# Editing a minibinder against RNA polymerase sigma-70 factor

The starting design was a 73-residue, three-helix minibinder that lay with its third helix against a largely hydrophobic surface of RNA polymerase sigma-70 factor from Mucilaginibacter sp. PPCGB 2223. All structures and effects on binding described here were computed, not measured.

Target sequence: MISLIQNGDIKAFDEFYKQNWRQLYQMAYHSTGSVEDAKDLVQNVFINFWNARYSIDVNQYHQSYLFTSLRNSIINHYKKDEVKKRGLEELLHFDNQPAHTSEDHYIAKELAQNISTQVEELPQKMQRVFVLSRYEHLSINEISETLNITPRTVKNQLSSALKILRTRVGTCGIILFYIFFK

Starting binder: SSELEKKIESFKALLKKAAAEYDEQIKKAPVEERKKIVEEFLDIIDSLLKETGLEEEGFSAETVLALYQIFPP

Predicted complex (target, then binder):
Amino acid sequence: MISLIQNGDIKAFDEFYKQNWRQLYQMAYHSTGSVEDAKDLVQNVFINFWNARYSIDVNQYHQSYLFTSLRNSIINHYKKDEVKKRGLEELLHFDNQPAHTSEDHYIAKELAQNISTQVEELPQKMQRVFVLSRYEHLSINEISETLNITPRTVKNQLSSALKILRTRVGTCGIILFYIFFK
Amino acid sequence: SSELEKKIESFKALLKKAAAEYDEQIKKAPVEERKKIVEEFLDIIDSLLKETGLEEEGFSAETVLALYQIFPP
């Protein structure tokens, strides 16, 4: 199949897409929460595969090549957003701290060590709702009764907590979740 | 990289089974027992990290559990 694709066989490429797109899409959707972003990320993986097809060693090709390509596309998707946030923060709040950008040797280790403490850094009310929901497995109504707040407030606090946590863990945290659980 | 991938694949297979058992236990448990079930799952994750060699790579059971709680199945 790969050698046919290298020779420009469009029918072979279409079959290759059909065999692989669903698993890539499920990972991309889990990572972004967006149908449109997930479709774009998967399309880019196959476009990049087609454009690089002559560089692929047929004897060393493995299906993990597509998942590695998707992982890199997901990383780039969130890096663009982090750069925008950092640039805005620097504009509004001058910071004399030296900027260290080391994407190579700190990414996985630093993120793995920091993820477990991010829950402790949530605002107190959000932290309580998140812990009751995810660590004590209370329903929205059970949390509502426990904290004496409305179910709508519980939903909003939980949604806000998850948004904050997902932003703080970033792309590396999403990829680690997918590697370990999917 | 190849050795790390083998460790991750072994851990993932064992973790998937443990997570399925955890989900079933949580679903059936009364509220007052759920915290203990979470603590037992954490201990299982820690044991799996040690058995597969991923603890030596710097992964902690607390981080793995936190990822599971942040990203619903």
């Amino acid at each position: 199949m790969i050698s046919l694709i290298q020779n420009g066989d469009i029918k072979a490429f279409d079959e290759f897409y059909k065999q692989n797109w669903r698993q890539l899409y499920q990972m991309a959707y889990h990572s972004t929460g967006s149908v449109e972003d997930a479709k774009d990320l998967v399309q880019n993986v196959f476009i990049n595969f087609w454009n690089a097809r002559y560089s692929i060693d047929v004897n060393q090709y493995h299906q993990s090549y597509l998942f590695t390509s998707l992982r890199n596309s997901i990383i780039n998707h969130y890096k663009k957003d982090e750069v925008k946030k950092r640039g805005l923060e620097e504009l509004l709040h001058f910071d004399n701290q030296p900027a260290h950008t080391s994407e190579d040797h700190y990414i996985a280790k630093e993120l793995a060590q920091n993820i477990s403490t991010q829950v402790e850094e949530l605002p107190q009310k959000m932290q309580r709702v998140f812990v009751l929901s995810r660590y004590e497995h209370l329903s929205i109504n059970e949390i509502s009764e426990t904290l004496n707040i409305t179910p709508r407030t519980v939903k909003n606090q939980l949604s806000s907590a998850l948004k904050i946590l997902r932003t703080r863990v970033g792309t590396c945290g999403i990829i680690l979740f997918y590697i370990f659980f999917k | 990289s190849s050795e790390l991938e083998k460790k991750i694949e072994s851990f993932k297979a064992l973790l998937k089974k443990a997570a399925a058992e955890y989900d079933e236990q949580i679903k059936k448990a009364p509220v007052e027992e759920r915290k203990k079930i979470v603590e037992e799952f954490l201990d299982i994750i820690d044991s799996l990290l040690k058995e597969t060699g991923l603890e030596e790579e710097g992964f902690s059971a607390e981080t793995v559990l936190a990822l599971y709680q942040i990203f619903p199945p």

Helix 3 set Leu67, Ile70 and Phe71 against target residues including Ile115, Leu165 and Phe177. Helix 1 covered the target's Phe180 and Phe181, while helix 2 met its more polar stretch from Tyr135 to Leu138. Each variant was compared with the working design, meaning the best one up to that point.

## Helix 3 and its surroundings

The first variant changed Ala19 to Val in helix 1 and Pro72 to Met just past helix 3. Ala19 had no lasting target contact, and Pro72 only grazed the target's Arg166 and Phe177. Computed binding went up sharply, and both edits entered the working design. Val19 reached the target's Phe181, and the Met72 backbone hydrogen-bonded to its Arg134. Extra hydrophobic cover and a backbone freed from proline may both have helped, but neither edit was tested alone.

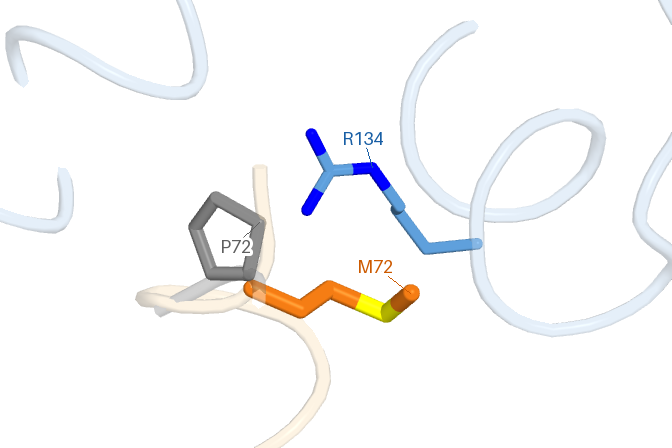
Pro72 to Met beside the target's Arg134, with the old side chain gray, the new one orange and the target blue. Only one of the repeated predictions is pictured each time, with dashes for its possible hydrogen bonds; the text goes by what most predictions agree on, which may be fewer bonds.

Next came Ala66 to Met and Ile70 to Asp in helix 3. Ala66 had brushed the target's Ile115 and Tyr135, while Ile70 lay against its Phe130, Leu165 and Arg166, with a backbone hydrogen bond to that arginine. The predicted loss was large, and the pair was dropped. No reliable pose emerged. Burying a carboxylate was probably costly, though methionine may also have crowded the interface.

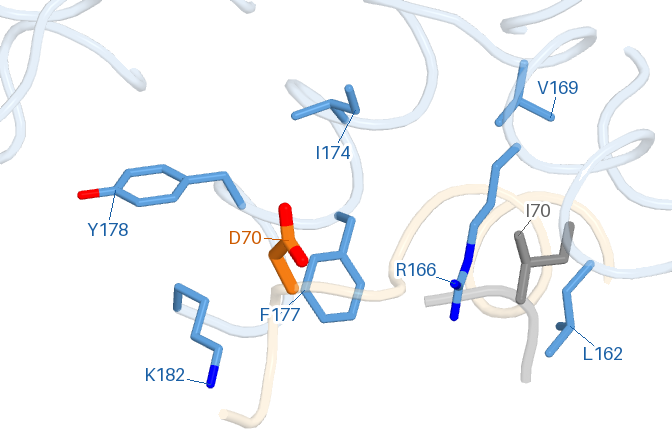
Ile70 to Asp, overlaid on the earlier pose near the target's Leu162, Arg166 and Val169.

Another helix 3 variant changed Leu67 to Asn and Phe71 to Asn. Leu67 had touched the target's Ile115, Gly173, Leu176 and Phe180, and Phe71 its Arg166, Val169, Gly173, Ile174 and Phe177. Predicted affinity was far lower, so neither edit stayed. The binder could not be placed with confidence, plausibly because small amides give up water on burial and gain little from a greasy surface.

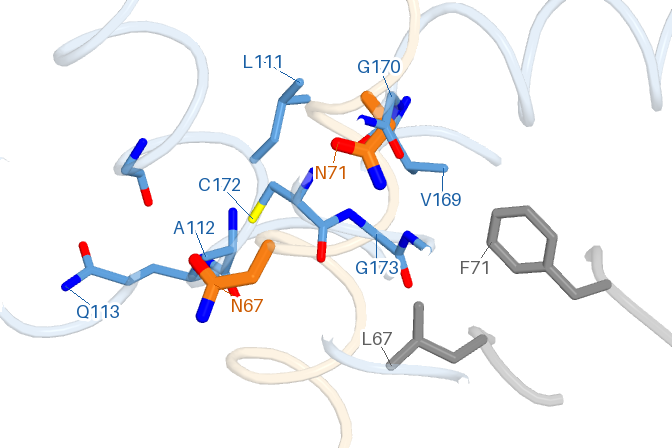
Leu67 to Asn and Phe71 to Asn, overlaid on the earlier pose near the target's Ala112, Val169, Gly173 and Ile174.

## Helix 2 at the target's Tyr135

Val38, which rested on the target's Tyr135, was changed to Thr. This brought a predicted gain and joined the working design. Thr38 kept the packing and added a hydrogen bond to that tyrosine's backbone, and the binder's Lys35 and Glu39 also settled against the tyrosine. Threonine likely suited the spot by offering valine's shape plus a hydroxyl, even though the binder's Lys12 and Gln69 each gave up a hydrogen bond.

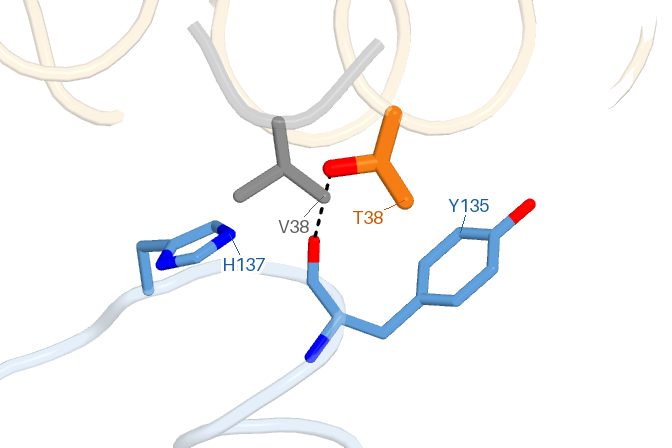
Val38 to Thr with the target's Tyr135 and His137.

## Helix 1 at the target's Phe180

The edit Phe11 to Val replaced a ring that lay on the target's Phe180. Computed binding went down steeply, and Phe11 was retained. Val11 still touched the same partner, but helix 2 lost packing against the target's Tyr135. The larger ring may have been needed to seat the whole bundle.

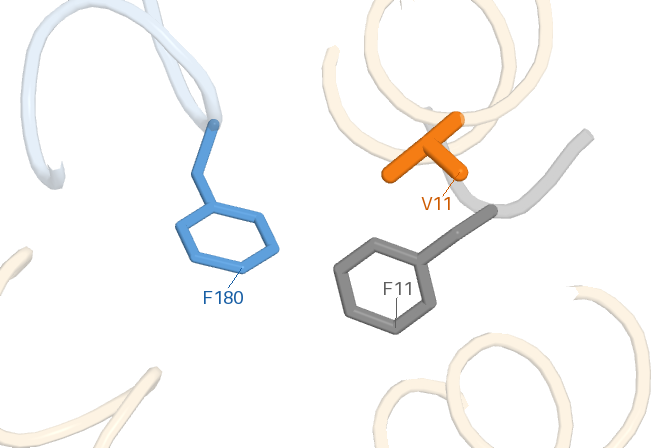
Phe11 to Val with the target's Phe180.

Phe11 to Lys then put a charge at that same aromatic contact. It was predicted to be very harmful and was discarded. Lys11 found no steady partner, the binder shifted, and helix 2 again lost packing. New contacts, including a salt bridge from the binder's Arg34 to the target's Glu142, did not compensate. Both replacements suggested a need for hydrophobic bulk here.

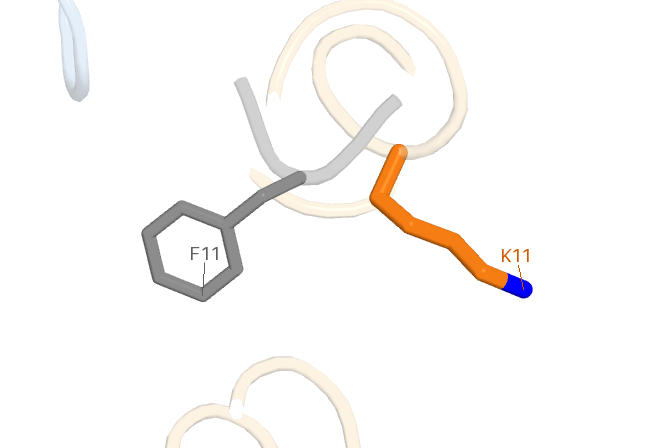
Phe11 to Lys, with the old binder overlaid on the new pose and no target residue near enough to draw.

## Both faces of helix 3 and the interface rim

Val31 to Lys in helix 2 was paired with Gln69 to Glu in helix 3. Val31 had touched the target's Leu138, and Gln69 its Phe130 and Arg134. Predicted affinity was lower, leaving the working design unchanged. Lys31 reached the target's Leu138 and Glu142, while Glu69 kept its backbone hydrogen bond to the target's Arg134 but traded Phe130 for Tyr135. This variant alone could not show which new charge was responsible.

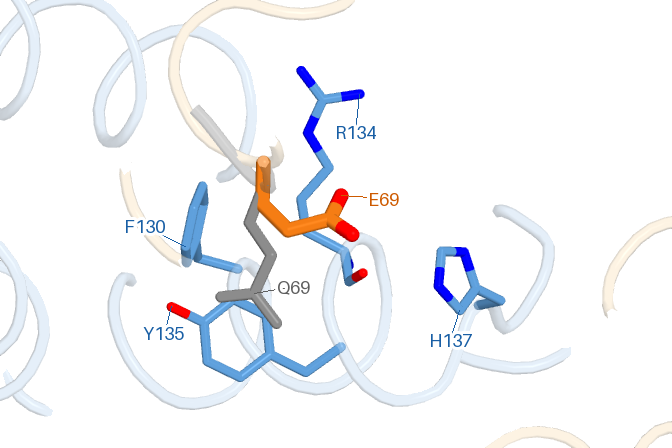
Gln69 to Glu among the target's Phe130, Arg134, Tyr135 and His137.

Leu67 to Phe and Phe71 to Leu swapped the side chains that shared the target surface around Gly173 and Phe177. The result was a large predicted loss, and the swap was rejected. There was no dependable pose to inspect. Since overall composition was unchanged, the surface probably required a particular shape as well as hydrophobicity.

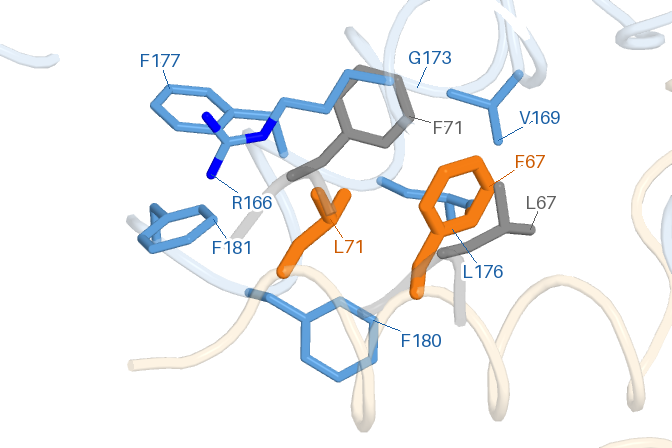
Leu67 to Phe and Phe71 to Leu with target residues including Val169, Gly173, Phe177 and Phe180.

Gln69 to Glu was then tried alone at its site against the target's Phe130 and Arg134. Computed binding went down, so glutamine stayed. Glu69 again lay on the target's Arg134 and Tyr135, and the binder's Lys35 and Glu39 left that tyrosine. This edit could therefore account for the earlier loss alongside Lys31. Perhaps a partly buried negative charge was unfavorable despite the nearby arginine.

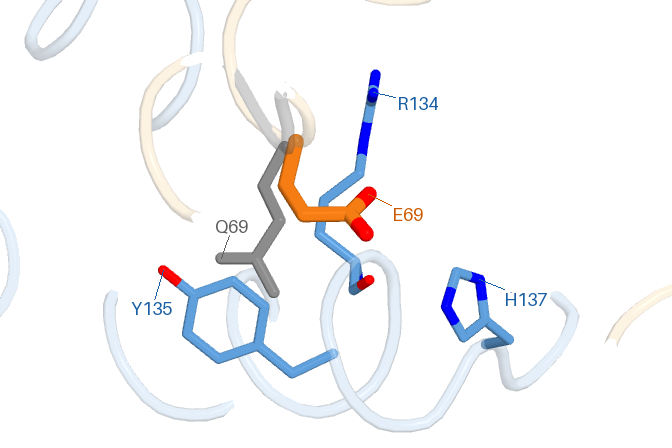
Gln69 to Glu with the target's Arg134, Tyr135 and His137.

The following variant combined Glu5 to Lys, at a helix 1 position without steady target contact, and Tyr68 to Met, where the ring had leaned on the target's Phe181. The pair was predicted to be harmless but offered no clear gain and was not kept. Lys5 remained free and Met68 held the same contact, suggesting that another sizable hydrophobic side chain could serve there.

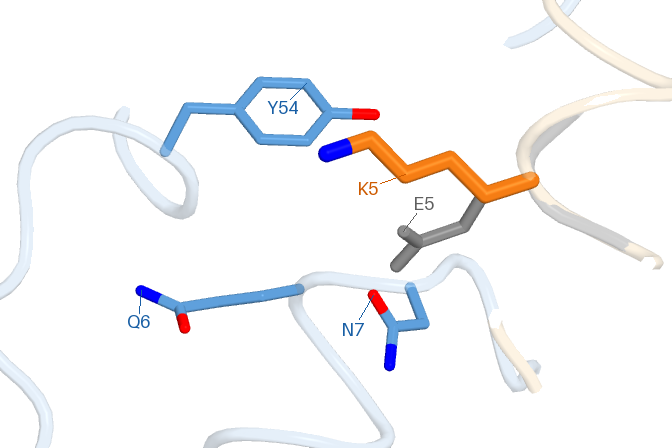
Glu5 to Lys with the target's Gln6, Asn7 and Tyr54.

Phe59 to Trp, in the loop before helix 3, came with Thr63 to Ile. Phe59 had touched the target's Leu92, Leu176 and Phe180, while Thr63 met its Ile115 and hydrogen-bonded to its Ala112 backbone. Predicted affinity fell, and both edits were set aside. Trp59 no longer reached the target's Leu92, and Ile63 lay against its Leu111 and Ala112 without the hydrogen bond. Either the added bulk or the missing hydroxyl could have been the cause.

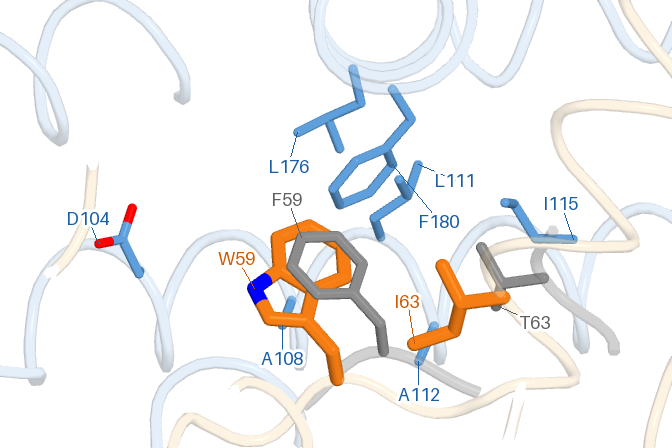
Phe59 to Trp and Thr63 to Ile with target residues including Leu111, Ala112, Leu176 and Phe180.

Leu65 to Ala shortened a helix 3 side chain that pressed on the target's Tyr135. The edit was predicted to be harmful and was not adopted. Ala65 scarcely reached the tyrosine, and the binder's Lys35 and Glu39 lost it too. Leucine probably supplied hydrophobic cover that a methyl group could not.

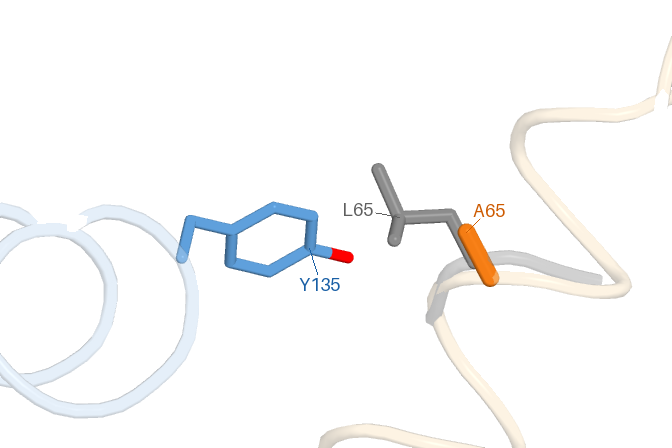
Leu65 to Ala with the target's Tyr135.

Thr38 to Arg and Gln69 to Leu altered the residues contacting the target's Tyr135 and its Phe130 and Arg134, respectively. Computed binding declined, and the working design stood. Arg38 kept the hydrogen bond to the target's Tyr135 backbone and added a salt bridge to its Glu136, while Leu69 lay on its Arg134 and Tyr135. The binder also shifted, so a poorer overall fit may have outweighed the salt bridge.

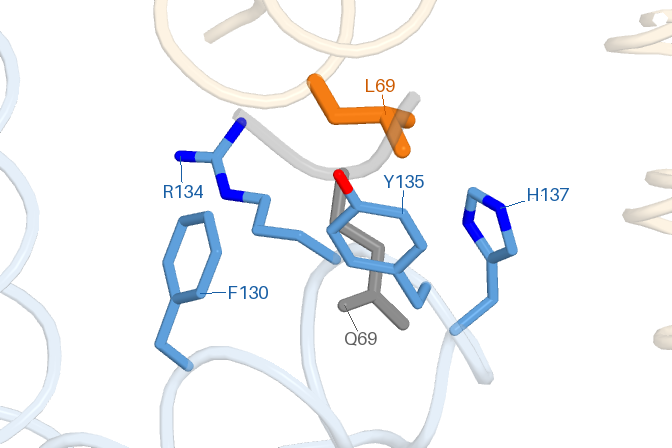
Gln69 to Leu among the target's Phe130, Arg134, Tyr135 and His137.

Lys12 to Asn in helix 1 accompanied Leu67 to Met. Lys12 had only skimmed the target's C-terminal residues, whereas Leu67 sat among its Ile115, Gly173, Leu176, Phe177 and Phe180. A predicted loss followed, and neither edit was carried forward. Asn12 hydrogen-bonded to the target's Ile179 backbone, and Met67 kept leucine's partners except Phe180. Leucine's branched shape may have fitted better, though the two effects were not separated.

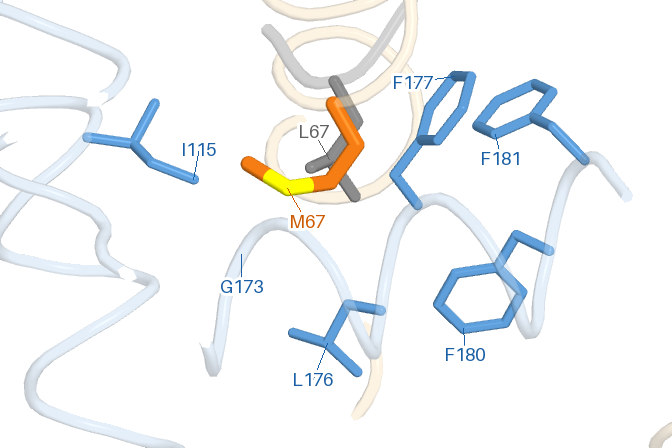
Leu67 to Met with target residues including Ile115, Leu176, Phe177 and Phe180.

Glu57 to Gln was combined with Gln69 to Asn. The loop residue Glu57 had lightly touched the target's Leu92 and Lys109, and Gln69 lay on its Phe130 and Arg134. Predicted affinity was about the same, so the working design was retained. Gln57 grazed the target's Lys109, and Asn69 made the contacts seen with Glu69. The binder's Lys35 and Glu39 again left the target's Tyr135, so contacts alone did not explain glutamate's penalty, and charge seemed the likelier cause.

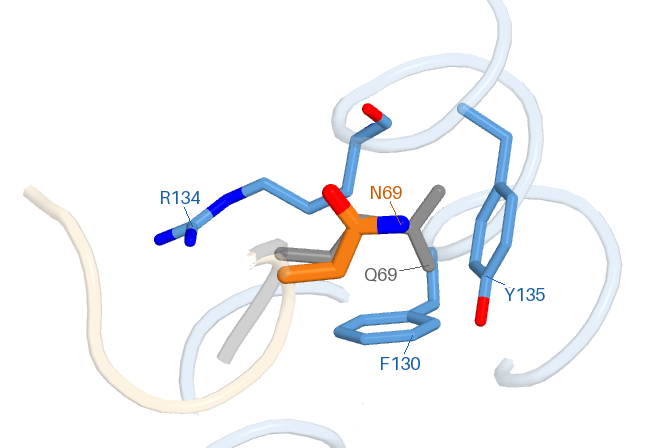
Gln69 to Asn with the target's Phe130, Arg134 and Tyr135.

## The whole interface

The best design carried Ala19 to Val, Val38 to Thr and Pro72 to Met, and its predicted affinity was far higher than that of the start.

Final binder: SSELEKKIESFKALLKKAVAEYDEQIKKAPVEERKKITEEFLDIIDSLLKETGLEEEGFSAETVLALYQIFMP

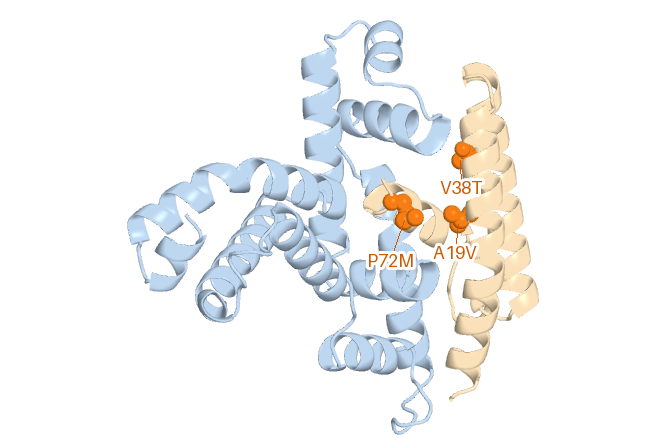
The final complex, with the target pale blue, the binder pale orange and the changed side chains as orange spheres.

The predictions favored a closely fitted hydrophobic center, with the binder's Leu67, Ile70 and Phe71 against the target stretch from Leu165 to Phe180, although these positions were only edited in pairs. They also favored a large ring at binder position 11 over the target's Phe180, and Val19 together with Met72. Around the target's Arg134 and Tyr135, the preferred binder residues were leucine at 65, a small hydrogen-bonding threonine at 38 and a neutral amide at 69.

The changes to avoid, by the same predictions, were polar or swapped side chains in the center, a small or charged residue at 11, alanine at 65, glutamate at 69, and enlarging 59 and 63 together. New polar contacts at the rim did not rescue computed binding when the existing fit was disturbed.